# Designing an antibody Fv against a four helix bundle protein

The target is a four helix bundle protein from Candidatus Amesbacteria.

Target sequence: MNKKVFTNQLLRSTTSIGANFEEATESQTGKDVIYKLSVVKKEAKENLYWLDLISEAFPVLKVNCATLLQENVELIRIFASIISKKKANLNY

Starting Fv, with VH and VL each numbered sequentially: VH: EVQLVESGGGLVQPGGSLRLSCAASGFKVFYFDMHWVRQAPGKGLEWVASIDPVTGETSYADSVKGRFTISADTSKNTAYLQMNSLRAEDTAVYYCAREMPSGGTGDASVGFDYWGQGTLVTVSS VL: DIQMTQSPSSLSASVGDRVTITCRASQSIRNDLAWYQQKPGKAPKLLIYSASSLQSGVPSRFSGSRSGTDFTLTISSLQPEDFATYYCQQLYGDPFTFGQGTKVEIK

This is the structural model for those sequences.
Amino acid sequence: MNKKVFTNQLLRSTTSIGANFEEATESQTGKDVIYKLSVVKKEAKENLYWLDLISEAFPVLKVNCATLLQENVELIRIFASIISKKKANLNY
Amino acid sequence: EVQLVESGGGLVQPGGSLRLSCAASGFKVFYFDMHWVRQAPGKGLEWVASIDPVTGETSYADSVKGRFTISADTSKNTAYLQMNSLRAEDTAVYYCAREMPSGGTGDASVGFDYWGQGTLVTVSS
Amino acid sequence: DIQMTQSPSSLSASVGDRVTITCRASQSIRNDLAWYQQKPGKAPKLLIYSASSLQSGVPSRFSGSRSGTDFTLTISSLQPEDFATYYCQQLYGDPFTFGQGTKVEIK
């Protein structure tokens, strides 16, 4: 059992979403930004599934997973808000 | 085992209303975009609506905007399609479908990996 | 809206034939295209996701490819159970439109 390895992977997952968001904001067009943010949002949603599964499989990690779940939900909502505002500016 | 089961179809008069349900098992609806797709008798597939249960964001085909409402109740693990002001051209088998998970880095995987068996809606005098 | 023009609308082929079905998108959709098989009275079944990736449990005789905005589903050696209607769908942006379908009949 490698609790430290699993904990590190969960923290990296949250950091990866942030890094992928920064990469998306470097895009040159509004439509390209919308697409890349939509991909990041979908990745964050899959991470919710993984975190929920891990918290059920390893109850000792439940508090840590709950914190990461909350962070991922907030990121997904932020991404959705940004996507919606950019779509409005491009007359989607 | 992932399953989607639609219900709530039936015969309804033009101008009437109907609410379809899509009960999910084997996964939590909250984590997935959910879609409705319809197929008129002898015709092709038409995408109708989608919802992201995390954000509540919805999207609709132009043919149903203002008349149909997609929703999700995560406590019941169920998606819904409220259909108002029904017309004869809304006659179809209605499927619910799950959008597949991302599956990797970079471009996300795209496709509807699980479908229900469909529920028939007939709009007729 | 992104239109998906699917061809042919129907075809007849013999067991063992190589069959190709084409979808053309009205604009770039990257690889955000799926192929489905639908048999009479049944729900659609995902065959190919992301233009060219084979869904789990789908026979390897099915493949997908992309050239620009043209997408192709290939059945390398048609089998009797492949009698069905095939649909493409773009998932690049809403509304997530389908092609009109291709009915494959087996002689």

All structures and binding outcomes here are predictions from a modelled interface, not measurements.

## The VH loops and the target's lysines

The first trial, VH D52G, was predicted to bind much worse than the starting design. In CDR-H2, Asp52 had formed salt bridges with target Lys41 and Lys45, and with glycine there the Fv had no reliable pose. The carboxylate probably anchored the loop to these lysines.

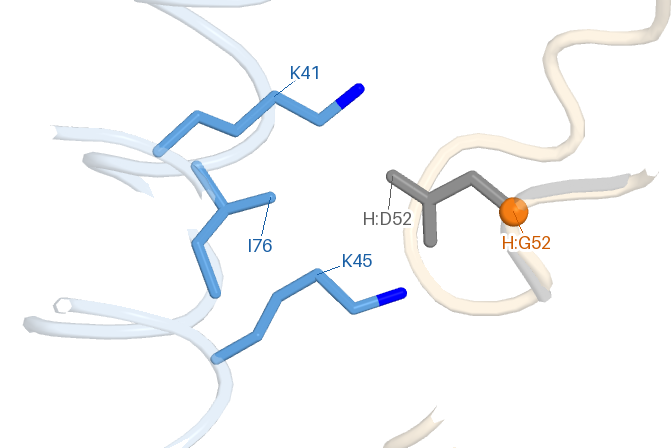
VH D52G, laid onto the parent's pose near target Lys41, Lys45 and Ile76, with the old side chain in gray, the new residue in orange and the target in blue. Throughout, dashed lines are the polar contacts of just the one model drawn; only those that persist from model to model count as bonds in the text.

VH Y31E + VH V54Y + VL D32V was disfavored by the calculation. VH Glu31 lost the tyrosine's hydrogen bond to target Asp52 and put a like charge beside it. VH Tyr54 reached target Leu48 and Val73 but gave up a backbone hydrogen bond to Arg77, while VL Val32 could not hydrogen-bond to target Tyr35. Any of these losses could have contributed.

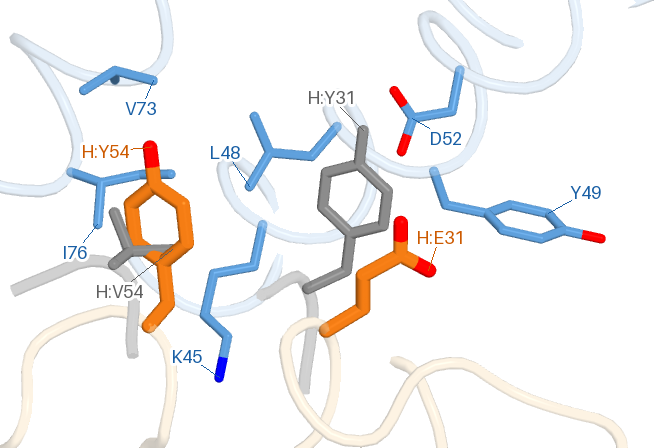
VH Y31E + V54Y with target Leu48, Tyr49, Asp52, Val73 and Ile76.

With VH P101W + G106L, predicted binding was essentially unchanged. In CDR-H3, Trp101 kept the proline's contact with target Glu46 and added Tyr49, and Leu106 met target Ala19. VH Ser102 stopped resting against target Glu46. The extra bulk brought no net gain, so the starting design remained the parent.

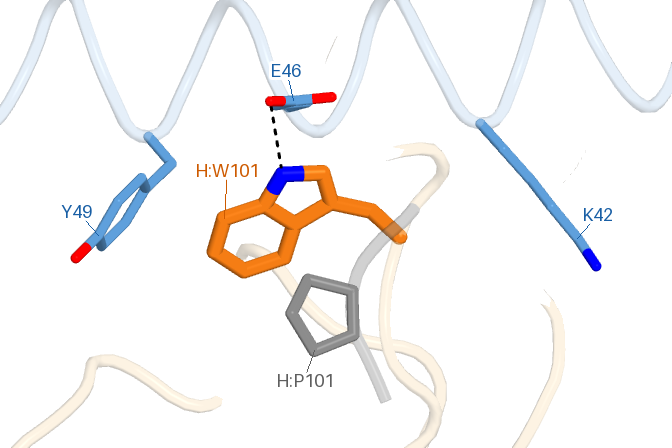
VH P101W with target Lys42, Glu46 and Tyr49.

VH D107S gave a better predicted binder and became the parent. Both aspartate and serine only grazed target Tyr35 and Val39, so the effect was probably indirect. Elsewhere, VH Asp33 gained a salt bridge to target Lys42, VH Phe30 met target Val73 and VH Ala108 met target Ser38, although VH Ser102 lost some packing.

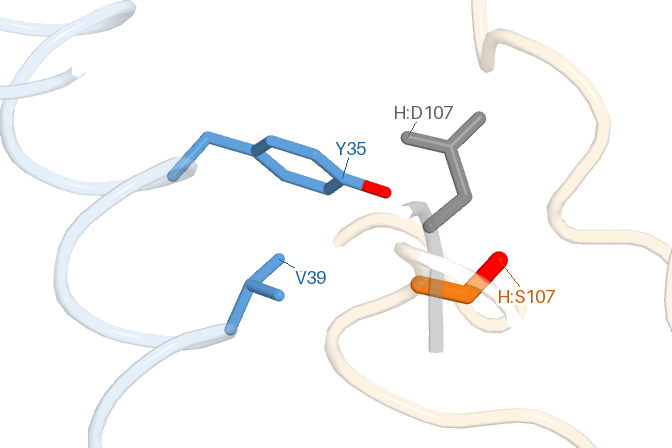
VH D107S with target Tyr35 and Val39.

The modelled interface improved again with VH Y31E + D52E, and both were carried forward. The longer VH Glu52 kept the salt bridges to target Lys41 and Lys45 and now lay against both side chains. CDR-H3 gained backbone hydrogen bonds to target Lys42 and Glu46, while the VH Asp33 bridge to Lys42 disappeared. VH Glu31 touched target Leu48 but still faced the like charge of target Asp52, so it may have been tolerated more than helpful.

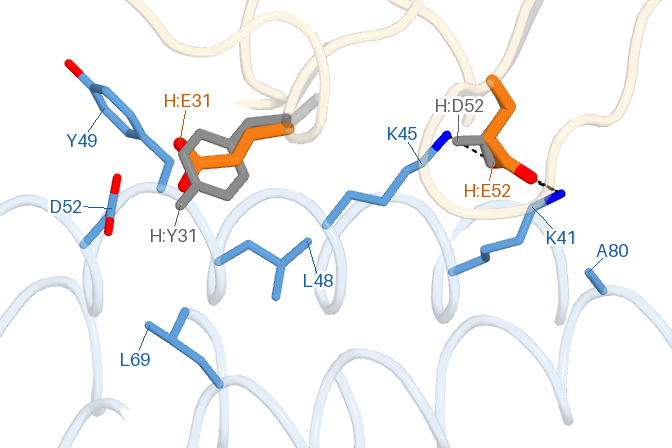
VH Y31E + D52E with target Lys41, Lys45, Leu48, Tyr49 and Asp52.

## CDR-H2 and CDR-H3

VH T55L + G106D was expected to be a much weaker binder. Leu55 kept the threonine's contact with target Arg77 but traded Ala80 for Ile76. Asp106 made a backbone hydrogen bond to target Tyr35, yet brought its charge close to Glu43. That repulsion, or the loss of glycine's flexibility, may explain why VH Met100 and Ser102 let go of target Lys42.

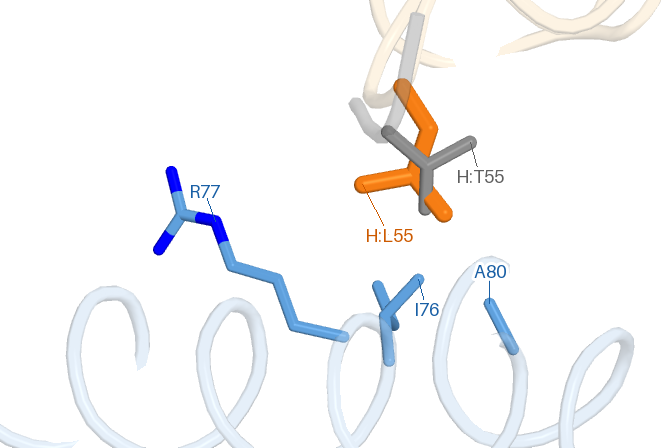
VH T55L with target Ile76, Arg77 and Ala80.

The calculation favored VH E52D + E57D + P101F, which became the next parent. Restored to aspartate, VH position 52 still bridged target Lys41 and Lys45, whereas the shorter VH Asp57 no longer reached Lys41. VH Phe101 lay across target Lys45, Glu46 and Tyr49, where proline had met only Glu46, and VH Asp33 regained target Lys42. The ring's broader packing is a plausible contributor, but it was not tested alone, and tryptophan had brought no gain alongside G106L.

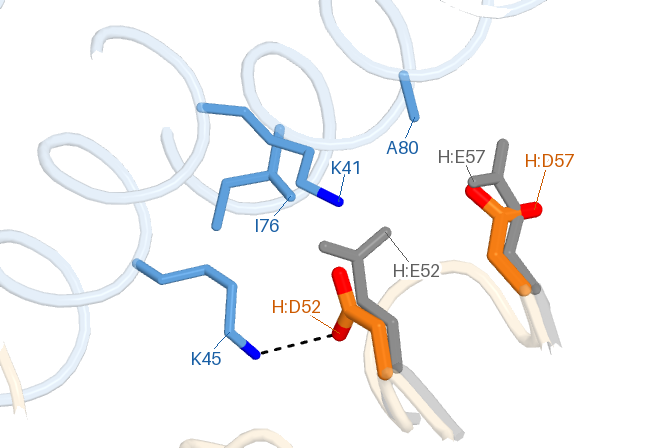
VH E52D + E57D with target Lys41, Lys45, Ile76 and Ala80.

VH K28R + V54D made the modelled interface deteriorate sharply. VH Arg28 preserved the lysine's salt bridge to target Asp52. VH Asp54 gained a salt bridge to target Arg77 but lost the valine's contact with Ile76, and VH Phe101 came away from target Lys45. The new ion pair may not have repaid the cost of placing a carboxylate by a hydrophobic patch.

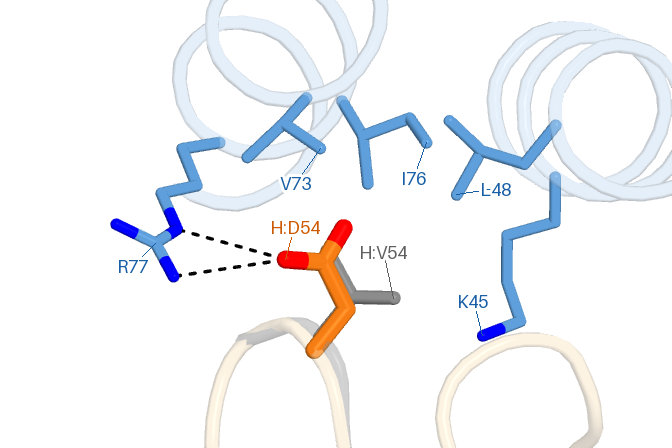
VH V54D with target Leu48, Val73, Ile76 and Arg77.

VH S107E left predicted binding about where it was and was not kept. Glutamate, like serine, merely brushed target Tyr35 and Val39, though neighboring VH Ala108 gained contact with Tyr35. Since an acid was tolerated here, charge removal alone is unlikely to explain the earlier gain from D107S.

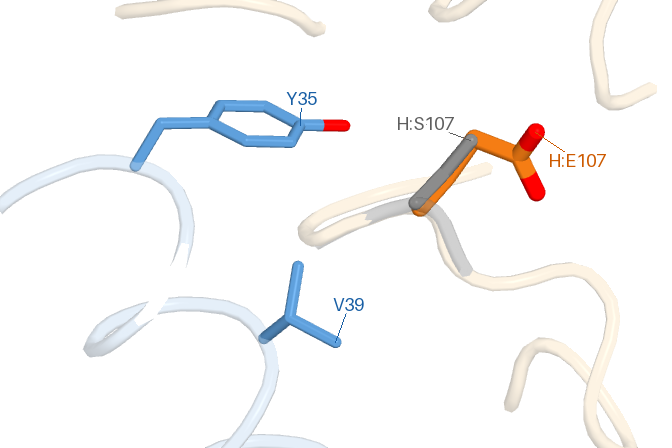
VH S107E with target Tyr35 and Val39.

## Around target Val73 and Tyr35

VH F30E + VL Y92R was a far poorer predicted binder. VH Glu30 gave up the phenylalanine's contact with target Val73 and made a backbone hydrogen bond to Lys45, while VL Arg92 stayed against target Tyr35. The pose shifted, separating VH Phe32 from target Tyr49 and VH Asp33 from target Lys42. Replacing either ring with a charge could have unsettled it.

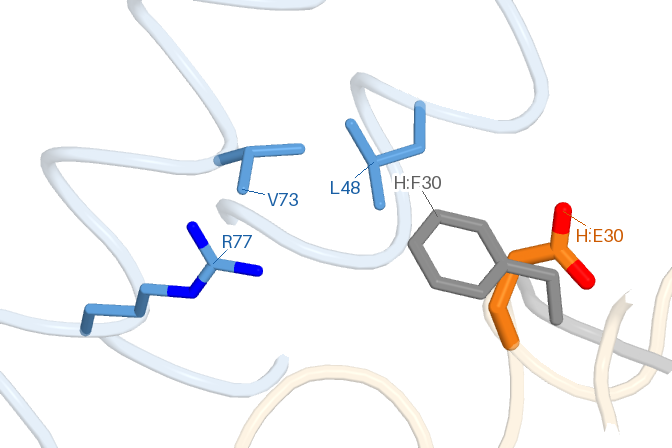
VH F30E with target Leu48, Val73 and Arg77.

VL Y92F made no real difference to the calculation, and the parent stood. Phenylalanine sat against target Tyr35 as tyrosine had, suggesting that this CDR-L3 contact does not need the hydroxyl.

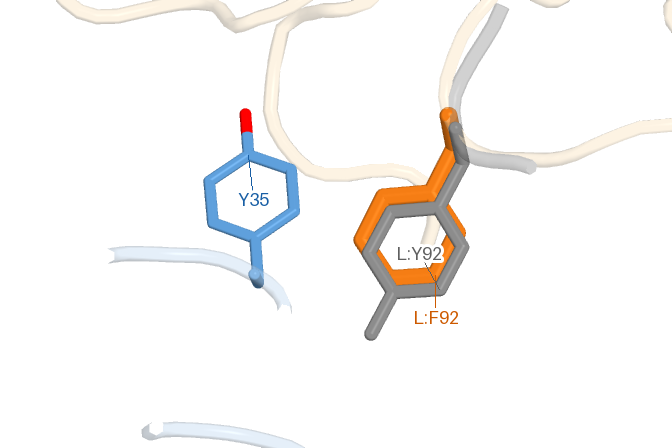
VL Y92F with target Tyr35.

VH A108S was likewise predicted to bind about as well as the parent and was set aside. Serine kept alanine's contacts with target Ser38 and Val39 and added Tyr35, while the backbone hydrogen bond switched from target Lys42 to Tyr35. The exchange appears to have been even.

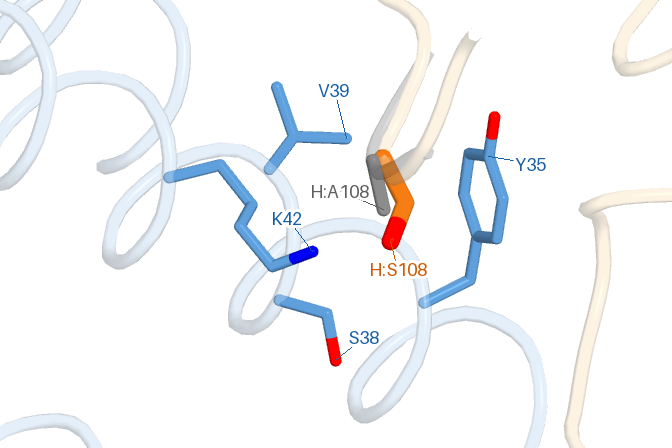
VH A108S with target Tyr35, Ser38, Val39 and Lys42.

## Charged positions in VH and VL

VH D52W + VL D32V was strongly disfavored by the calculation. No dependable pose emerged, leaving no sign of the VH salt bridges to target Lys41 and Lys45 or the VL hydrogen bond to target Tyr35. VL D32V had appeared earlier in a design that kept a pose, whereas VH D52G alone had lost it. The missing VH carboxylate is therefore the likelier cause.

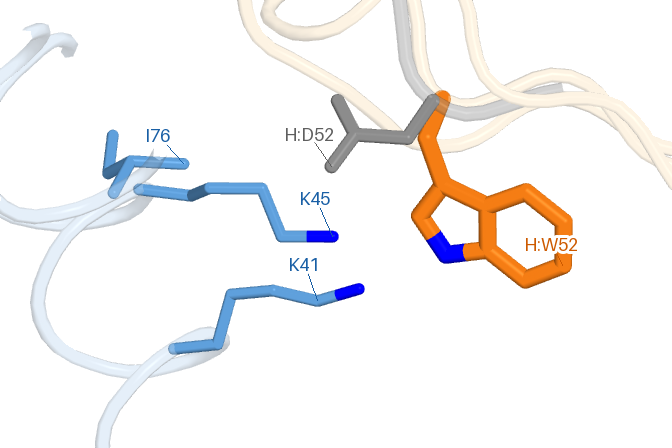
VH D52W with target Lys41, Lys45 and Ile76.

VH D33N + VH G106T + VL R30G was predicted to bind worse. Neutral VH Asn33 lost the salt bridges to target Lys42 and Lys45. VL Gly30 lost the arginine's bridge to target Asp32 and its contact with Tyr35, and VH Thr106 found no lasting partner. Lost charge pairing is a reasonable explanation, though the chains' shares cannot be separated.

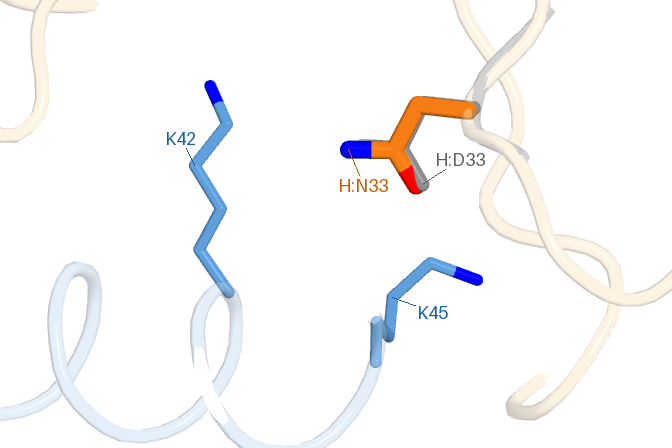
VH D33N with target Lys42 and Lys45.

## The edges of the interface

The modelled interface deteriorated with VH T55I + VH G106F + VL Y92R. VH Ile55 exchanged target Ile76 for Lys41, VH Phe106 reached target Asn20, and VL Arg92 again lay against target Tyr35. CDR-H3 gained backbone hydrogen bonds, but VH Val54 lost its bond to target Arg77 and VL Arg30 its bridge to target Asp32. The new contacts apparently did not make up for the established ones.

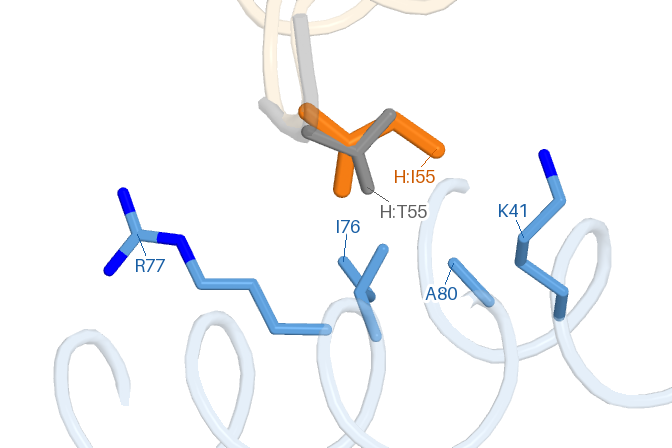
VH T55I with target Lys41, Ile76, Arg77 and Ala80.

VH E31R + D57F + G104T was expected to be a far weaker binder. Arg31 turned the like-charge pairing with target Asp52 into a salt bridge, Phe57 settled against target Ala80 and Ser84, and Thr104 grazed target Arg12. Those contacts do not explain the outcome. Losses elsewhere might: VH Phe30 left target Val73, and VH Ser102 and Gly103 lost hydrogen bonds to target Glu43 and Glu46.

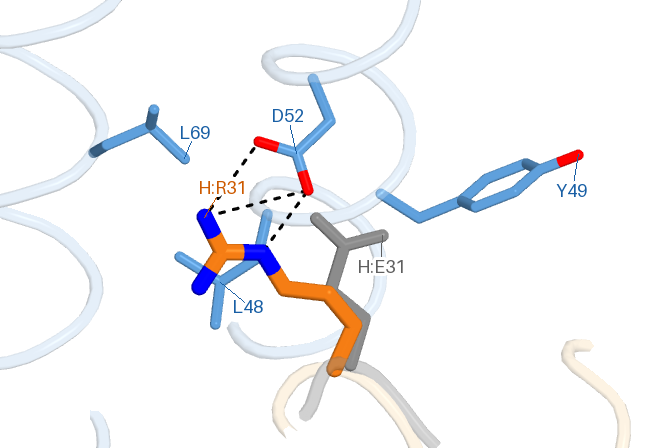
VH E31R with target Leu48, Tyr49 and Asp52.

VH V54F + VL R30Q was predicted to bind much worse. Like tyrosine before it, VH Phe54 reached target Leu48 and Val73 but lost the backbone hydrogen bond to Arg77. VH Phe30 and Thr55 lost their respective contacts with target Val73 and Ile76, perhaps crowded out by the ring. VL Gln30 still touched target Tyr35 but lacked the charge to pair with target Asp32.

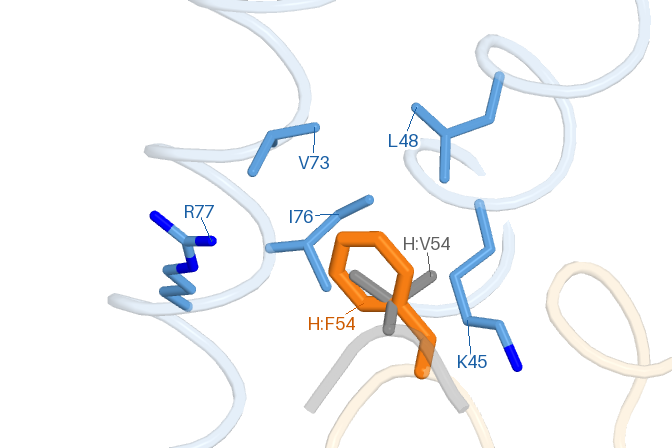
VH V54F with target Leu48, Val73, Ile76 and Arg77.

## What this target wants from a binder

The best design came from the seventh trial and carried VH Y31E + E57D + P101F + D107S. It had a confidently modelled interface and was predicted to bind far better than the start.

Final Fv: VH: EVQLVESGGGLVQPGGSLRLSCAASGFKVFEFDMHWVRQAPGKGLEWVASIDPVTGDTSYADSVKGRFTISADTSKNTAYLQMNSLRAEDTAVYYCAREMFSGGTGSASVGFDYWGQGTLVTVSS VL: DIQMTQSPSSLSASVGDRVTITCRASQSIRNDLAWYQQKPGKAPKLLIYSASSLQSGVPSRFSGSRSGTDFTLTISSLQPEDFATYYCQQLYGDPFTFGQGTKVEIK

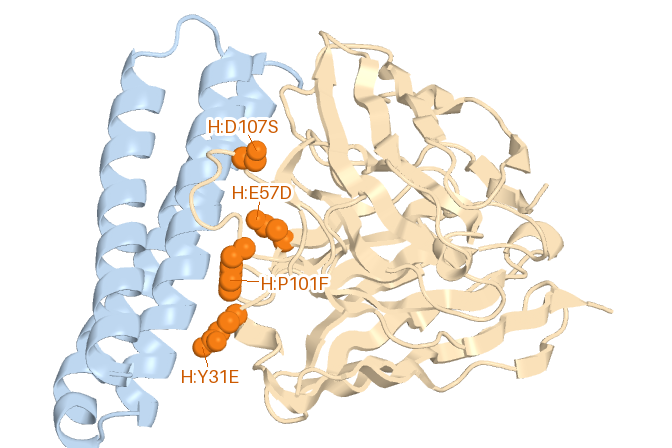
The final complex, with the target in pale blue, the binder in pale orange and side chains that differ from the start as orange spheres.

Above all, the predictions favor acids facing target Lys41, Lys42 and Lys45. VH position 52 accepted aspartate or glutamate, and VH Asp33 and Glu99 completed the cluster. Toward the edges, basic VH Lys28 and VL Arg30 paired with target Asp52 and Asp32, respectively.

Around these charges, the favored design placed aromatic rings: VH Phe30 at target Val73, VH Phe32 and Phe101 at target Tyr49, and VL Tyr92 at target Tyr35, where phenylalanine served equally well. VL Asp32 added a hydrogen bond to that tyrosine. Compact VH Val54 and Thr55 fitted beside target Ile76 and Arg77, and serine was preferred to aspartate at VH position 107.

The predictions argue most clearly against removing the acid at VH position 52. They also disfavored designs with a ring or an acid at VH 54, a larger hydrophobic residue at VH 55, or no arginine at VL 30, and no replacement of VH Gly106 came with a gain. Those mutations were always accompanied by others, so each warning is tentative. A new salt bridge or a larger side chain was no guarantee of better predicted binding, especially when existing contacts were lost.